Client: The target is an HPt domain-containing protein from Gammaproteobacteria.

Target sequence: MSDSTIVGDDEVPKWDIALEGLAKEAHRMKGGALNIDDFHRLALDNKIRFDDIMVTMFELCIHGEWQYIKDSTPVKITRETLDQLYVNARLQEKDLRGFTGEWRPVLRDSVATA

Starting nanobody, numbered sequentially along the chain: QVQLVETGGGLVQPGGSLRLSCTASGFTSGFIFMNWVRQAPGKGLEWLSSIFVGGDITTYADSVKGRFTISRDNAKNTLYLQMNSLQPDDTAVYFCARGFPMRRRLYLDYWGQGTQVTVSS

The predicted pose of the binder on its target:
């Protein structure tokens, strides 16, 4: 089933919010979009696995909360994109070799006045 | 390719304990966000617990905190749920599932067939 599944009445993990909070702060401190090296540093500084950070960033892109840009062009990140990166059941730096672009949050246009 | 199989369910008296296992095939250890969820008869899915890929970070729903413990054995590709102090309202089908939370929703993309836990006198 391709539909979202909501489990329980709002009692679900908030790891996306916590990890995105770290990424938003890194984005603010850098003053611009974040690249793979920025996420390596974020992972190291916060004692979080690099693949946990990257999967979170890809999920944020899949849900339209962040955008991946390569050569000044937005590149669509899909569920299929992420699933194809699971070559060895892990998301390693070598699996991200083609992702030389940058990530930035999508500000205000996805949530508007809501 | 990914297959999740839950085992360890059964009938137990109130106050008893069970340990559920979830064995994965088609993926290796250490990467997937894993969850335990349950569905009582006639109800929707209820999230119980999650564990990060490394096994060091866990979270629990308030209803099971202190009674249930999630763990994983990456060498065996197995996820566990230790359930203590079971009560009749813990009766449900229990599933292990892969899913990542987003904006207060849990999106499950793989789950097993489930294992029945019945708590009854």
């Amino acid at each position: 089933m391709s539909d979202s599944t909501i489990v329980g009445d709002d009692e679900v993990p908030k790891w996306d919010i916590a990890l995105e909070g770290l990424a938003k702060e890194a984005h603010r401190m850098k003053g611009g979009a974040l690249n793979i090296d920025d996420f390596h540093r974020l992972a190291l500084d916060n004692k979080i696995r690099f693949d946990d950070i990257m999967v979170t960033m890809f999920e944020l892109c899949i849900h339209g909360e962040w955008q991946y840009i390569k050569d000044s062009t937005p590149v669509k990140i899909t569920r299929e994109t992420l699933d194809q990166l699971y070559v060895n059941a892990r998301l390693q730096e070598k699996d991200l070799r083609g992702f030389t672009g940058e990530w930035r949050p999508v500000l205000r246009d996805s949530v508007a006045t809501a | 390719q990914v297959q999740l199989v839950e085992t360890g369910g059964g009938l137990v008296q109130p106050g008893g304990s069970l340990r559920l296992s979830c064995t994965a095939s088609g993926f290796t250890s250490g990467f997937i966000f894993m969850n335990w969820v349950r569905q009582a008869p006639g109800k929707g899915l209820e999230w119980l617990s999650s564990i990060f890929v490394g096994g060091d970070i866990t979270t629990y729903a308030d209803s099971v905190k202190g009674r249930f413990t999630i763990s994983r054995d990456n060498a065996k590709n197995t996820l566990y749920l230790q359930m203590n102090s079971l009560q009749p309202d813990d009766t449900a089908v229990y599933f292990c599932a892969r899913g990542f939370p987003m904006r207060r929703r849990l999106y499950l993309d793989y789950w097993g067939q489930g294992t029945q836990v019945t708590v009854s006198s």

Consultant: Every structure and binding outcome here is a prediction from a modelled complex, with nothing measured.

Client: What does S50T do in the binder's CDR2?

Consultant: It gives a poorer predicted binder, so the start remains the incumbent. Ser50 only grazes the target's Pro13, and with threonine the binder cannot be placed reliably. There may be too little room for the added methyl group.

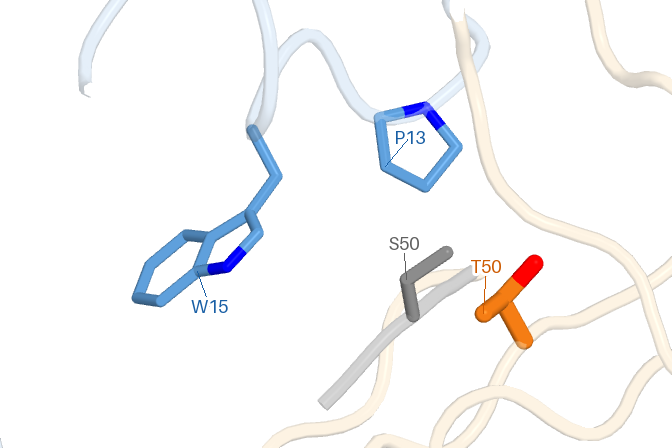
S50T beside target Pro13 and Trp15, with the old side chain gray, the new one orange and target residues blue. In every panel, a dashed line is a polar contact in that particular model; a bond that most other predictions lack is treated as absent in the text.

Client: And I32P, in CDR1?

Consultant: This variant scores above the start and becomes the incumbent. Ile32 has no consistent partner, whereas proline rests against the target's Tyr86. Contact with target Val55 also passes from binder Phe33 to Phe100. The compact proline ring plausibly suits the aromatic surface while restraining the loop.

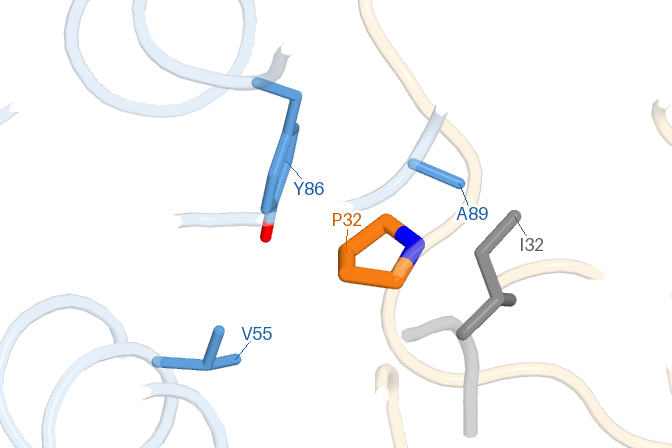
I32P with target Val55, Tyr86 and Ala89.

Client: How about R105K, in CDR3?

Consultant: It is computed to be favorable and is kept. Arginine merely brushes target Ile6, Val7 and Val12. Lysine settles against Ile6, and the binder's Leu106 gains a backbone-to-backbone hydrogen bond with Val7. Since the charge is unchanged, the slimmer side chain may simply fit this target strand better.

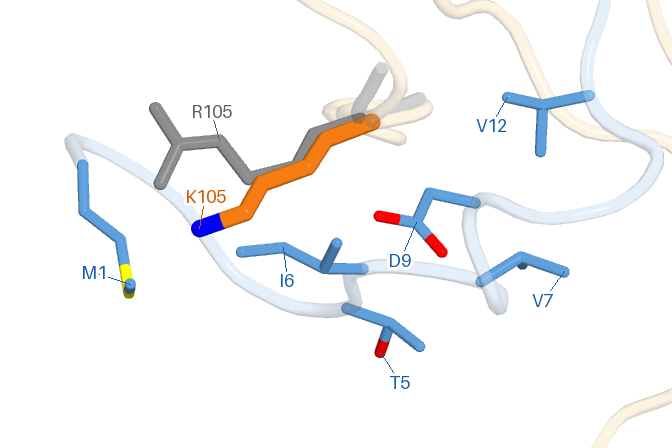
R105K near target Ile6, Val7 and Val12.

Client: Suppose F33M in CDR1 comes with L108V in CDR3.

Consultant: The pair is superior by the score, and both carry forward. Methionine keeps phenylalanine's contact with target Trp15, and valine keeps leucine's backbone hydrogen bond with target Thr5. Binder Arg104 and Leu106 gain packing against target Lys14 and Val7 respectively, and binder Trp111 hydrogen-bonds to Thr5, although Phe100 leaves target Asp16. Neither replacement can be credited alone.

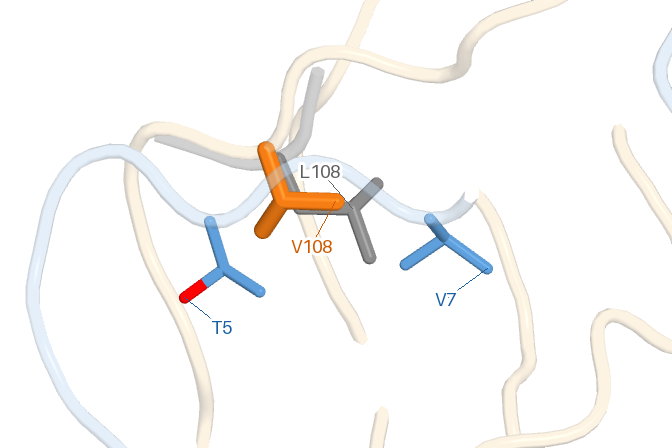
L108V alongside target Thr5 and Val7.

Client: What happens with P32F?

Consultant: It scores below the incumbent, so proline stays. Phenylalanine still meets target Tyr86, and binder Phe31 gains contacts with target Tyr86, Ala89 and Arg90. However, binder Ser29 loses its packing against Tyr86 and its hydrogen bonds to the target backbone at Asp83 and Ala89. The larger ring seems to rearrange CDR1 at a net cost.

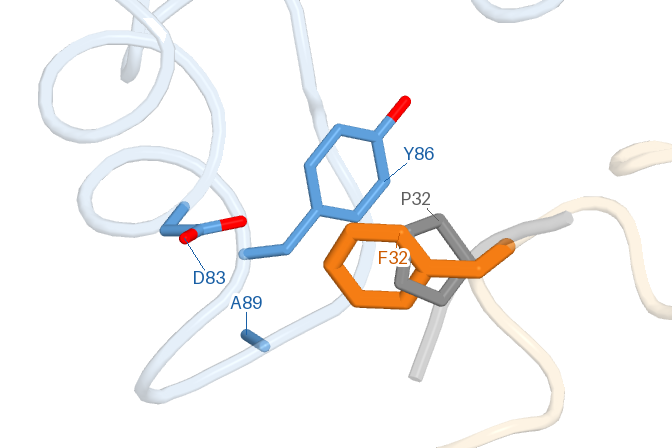
P32F with target Asp83, Tyr86 and Ala89.

Client: And F100R, in CDR3?

Consultant: That variant is far less likely to bind, by the model, and is dropped. Phe100 lies against target Thr56 and Glu59; with arginine, no dependable complex emerges. A nearby glutamate might seem to invite a positive charge, but this spot probably needs the ring's nonpolar surface.

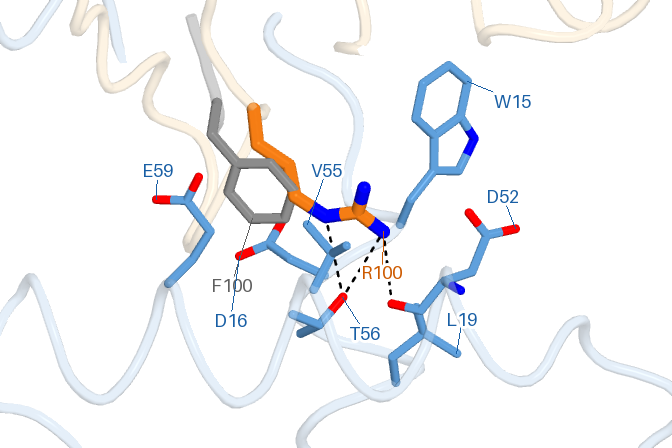
F100R among target Val55, Thr56 and Glu59.

Client: What about V108Q?

Consultant: It is far inferior by the score, and valine stays. The backbone bond with target Thr5 survives, but binder Ser29 loses its hydrogen bonds to target Asp83 and Ala89, as does binder Asp62 to target Glu11. Valine favors extended backbones, so a flexible polar substitute may unsettle the strand pairing and shift the whole binder.

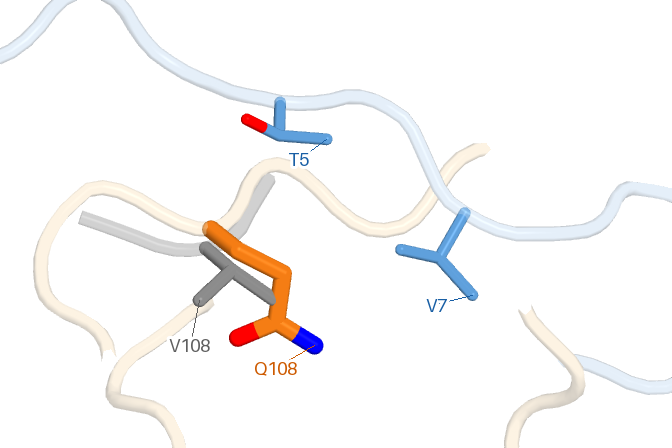
V108Q next to target Thr5 and Val7.

Client: How do D56W in CDR2 and R103H in CDR3 fare together?

Consultant: They make a much poorer predicted binder, and neither is kept. In the incumbent, Asp56 forms a salt bridge with target Arg49, while Arg103 pairs with target Asp16, Glu20 and Glu65. The variant has no trustworthy placement. Tryptophan and a mostly neutral histidine would give up both charge pairings, though their shares of the damage cannot be separated.

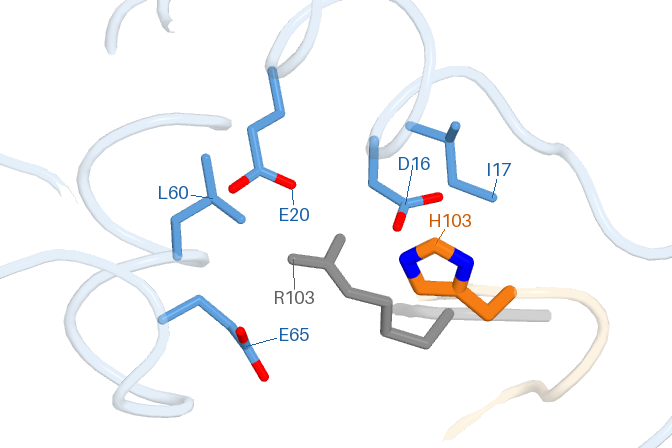
R103H with target Asp16, Glu20 and Glu65, the variant laid onto the earlier design's pose.

Client: And R103G on its own?

Consultant: It scores far below the incumbent, which stands. Glycine has no side chain to reach those three acidic target residues, and the model finds no convincing arrangement. This isolates Arg103 as important, probably because its attraction to the acidic cluster outweighs repulsion from target Lys24.

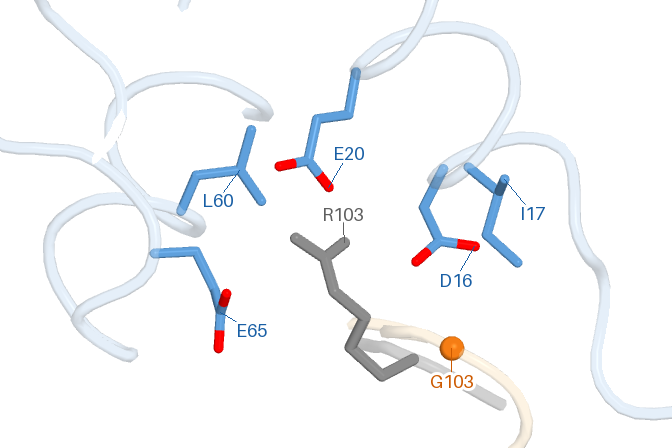
R103G facing target Asp16, Glu20 and Glu65.

Client: What comes of F52L in CDR2 with R104H in CDR3?

Consultant: The variant scores about level with the incumbent, which is retained. Leucine contacts target Trp15 and Asp52 just as phenylalanine does. Histidine still lies against target Lys14, avoids arginine's like-charge encounter with it, and adds target Ile17. Both replacements may be neutral, or their effects may cancel.

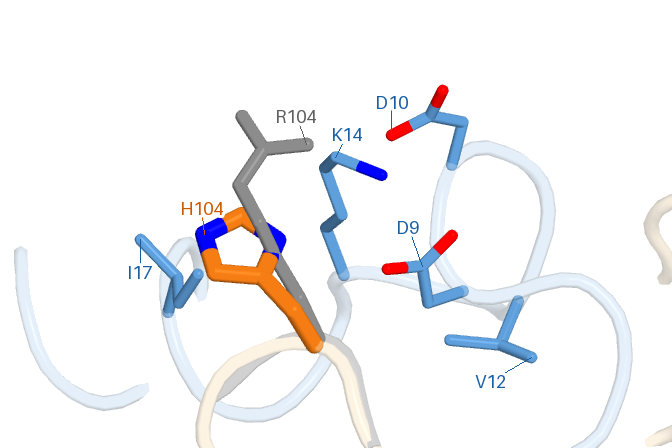
R104H near target Lys14 and Ile17.

Client: How about G54E, in CDR2?

Consultant: It is computed to be unfavorable, so glycine stays. Gly54 only skims target Arg49, Asp52 and Arg90. Glutamate forms salt bridges with both arginines, but also approaches target Asp51. That repulsion, or the loss of glycine's backbone freedom, may cost more than the bridges return.

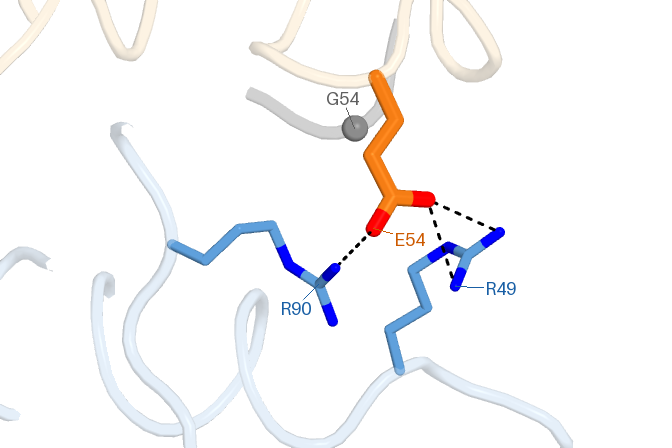
G54E with target Arg49 and Arg90, the old binder laid onto the new pose.

Client: And V53G, next door?

Consultant: This is a better predicted binder and the new incumbent. Valine's contact with target Val55 gives way to a hydrogen bond from the glycine backbone to target Arg49. Binder Pro32 now covers Val55 and Phe31 reaches target Tyr86, although Ser29 loses its bond to target Asp83. Removing the side chain may let both loops settle closer.

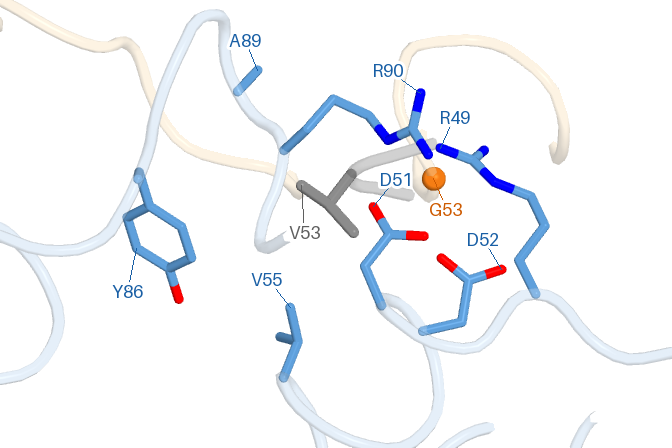
V53G amid target Arg49, Val55 and Tyr86.

Client: What does G53R do there?

Consultant: It is computed to be strongly unfavorable and is discarded. The bond to target Arg49 disappears, and the new arginine hardly reaches target Asp51. Binder Phe31 also leaves target Tyr86, while Arg103 gains a salt bridge with target Asp16. A bulky positive group probably fits badly so near the target's Arg49.

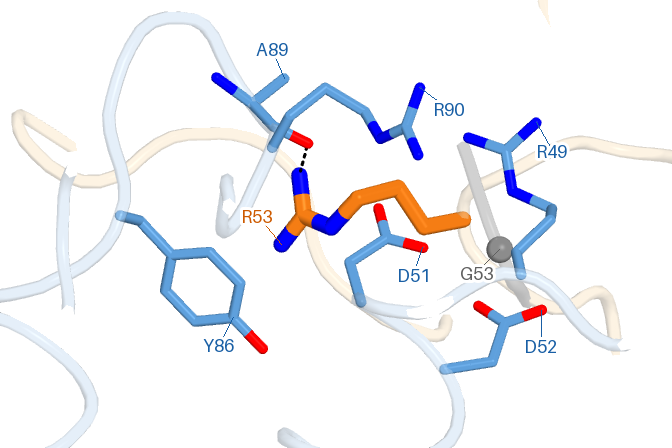
G53R with target Arg49, Asp51 and Asp52.

Client: Suppose P32L is combined with G53Q.

Consultant: That variant is inferior by the score, so neither carries forward. Leucine keeps target Tyr86 but trades Val55 for Leu82, and glutamine hydrogen-bonds to target Asp52 instead of Arg49. Binder Ser29 and Arg103 gain polar contacts, yet Phe31, Phe52 and Tyr107 lose their respective packing against target Tyr86, Val55 and Ser4. The lost aromatic contacts may be decisive, but either replacement could be responsible.

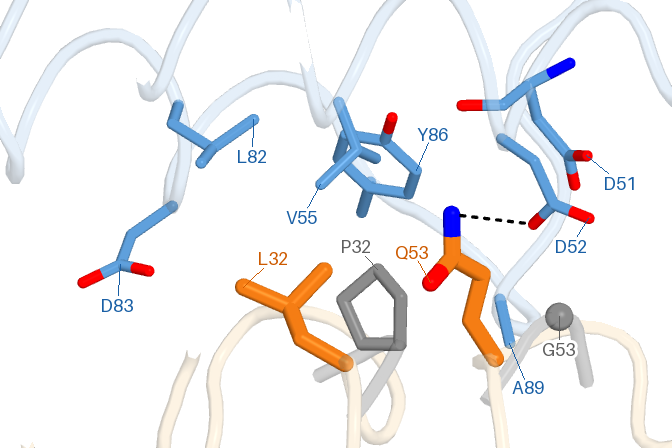
G53Q and P32L with target Asp52, Val55, Leu82 and Tyr86.

Client: What about D109G, in CDR3?

Consultant: By the model, it is much less likely to bind, and aspartate stays. Asp109 forms a salt bridge with target Arg79, whereas glycine makes only glancing contact with target Ser4. Binder Phe31 also loses target Tyr86. The charge pair appears to anchor this end of the loop.

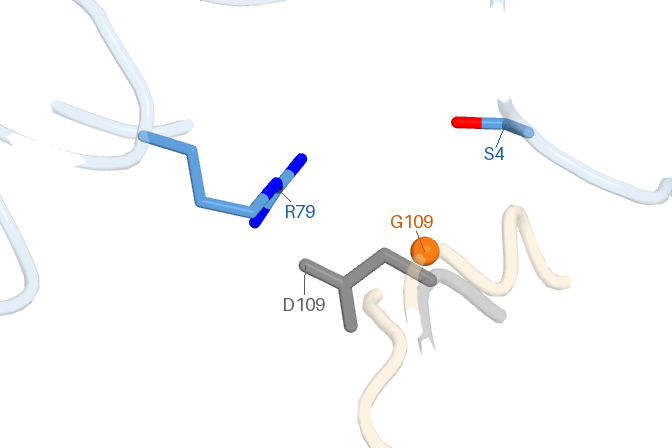
D109G near target Ser4 and Arg79.

Client: And T59L, in CDR2?

Consultant: It scores below the incumbent and is set aside. Threonine lies against target Trp15, while leucine meets target Pro13 instead. New contacts appear with target Glu11, Asp16 and Asp83, but binder Met33 loses Trp15, and Phe31 and Pro32 lose target Tyr86 and Val55 respectively. The larger side chain seems to disturb the fit around the tryptophan.

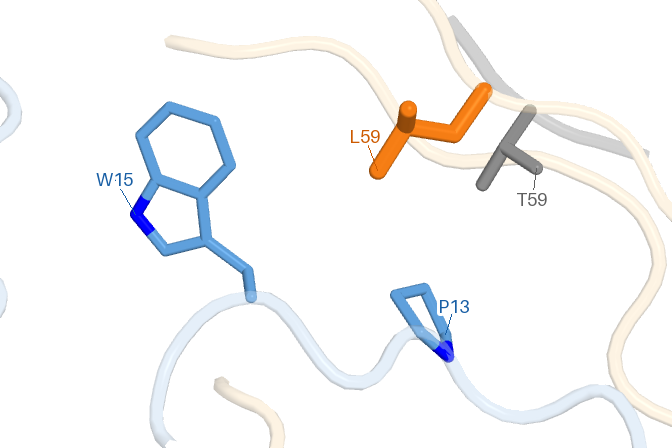
T59L beside target Pro13 and Trp15.

Client: Which design comes out best overall?

Consultant: The one carrying I32P, F33M, V53G, R105K and L108V. It is a far better predicted binder than the start, and its interface is modelled with confidence.

Final sequence: QVQLVETGGGLVQPGGSLRLSCTASGFTSGFPMMNWVRQAPGKGLEWLSSIFGGGDITTYADSVKGRFTISRDNAKNTLYLQMNSLQPDDTAVYFCARGFPMRRKLYVDYWGQGTQVTVSS

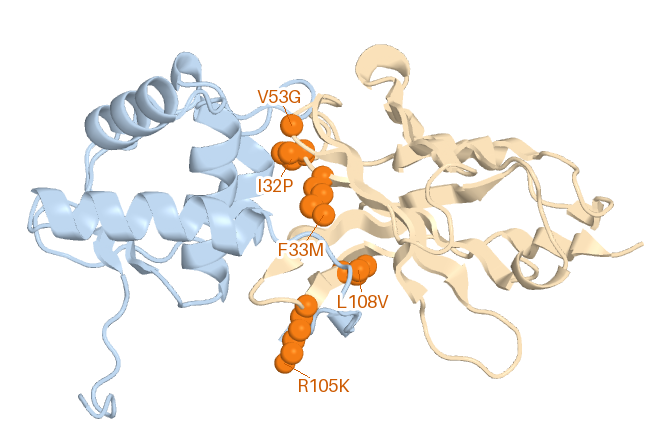
The whole final complex, with the target pale blue, the binder pale orange and side chains that differ from the start as orange spheres.

Client: So what does this target want from a binder?

Consultant: In CDR3, the predictions favor arginine at 103 for the acidic patch around target Glu20 and Glu65, aspartate at 109 for target Arg79, and phenylalanine at 100 against target Val55, Thr56 and Glu59. They also favor backbone pairing of binder Leu106 and Val108 with target Val7 and Thr5, with lysine at 105 alongside.

In the other loops, they prefer compact residues: proline at 32 against target Tyr86, glycines at 53 and 54, and serine at 50 and threonine at 59 around target Trp15. Binder Met33 and Phe52 add nonpolar cover for that tryptophan, and Asp56 pairs with target Arg49, though no variant isolates these three.

The predictions argue against removing the charges at 103 or 109, placing arginine at 100 or glutamine at 108, and enlarging the compact positions, even where a bigger side chain offers new contacts.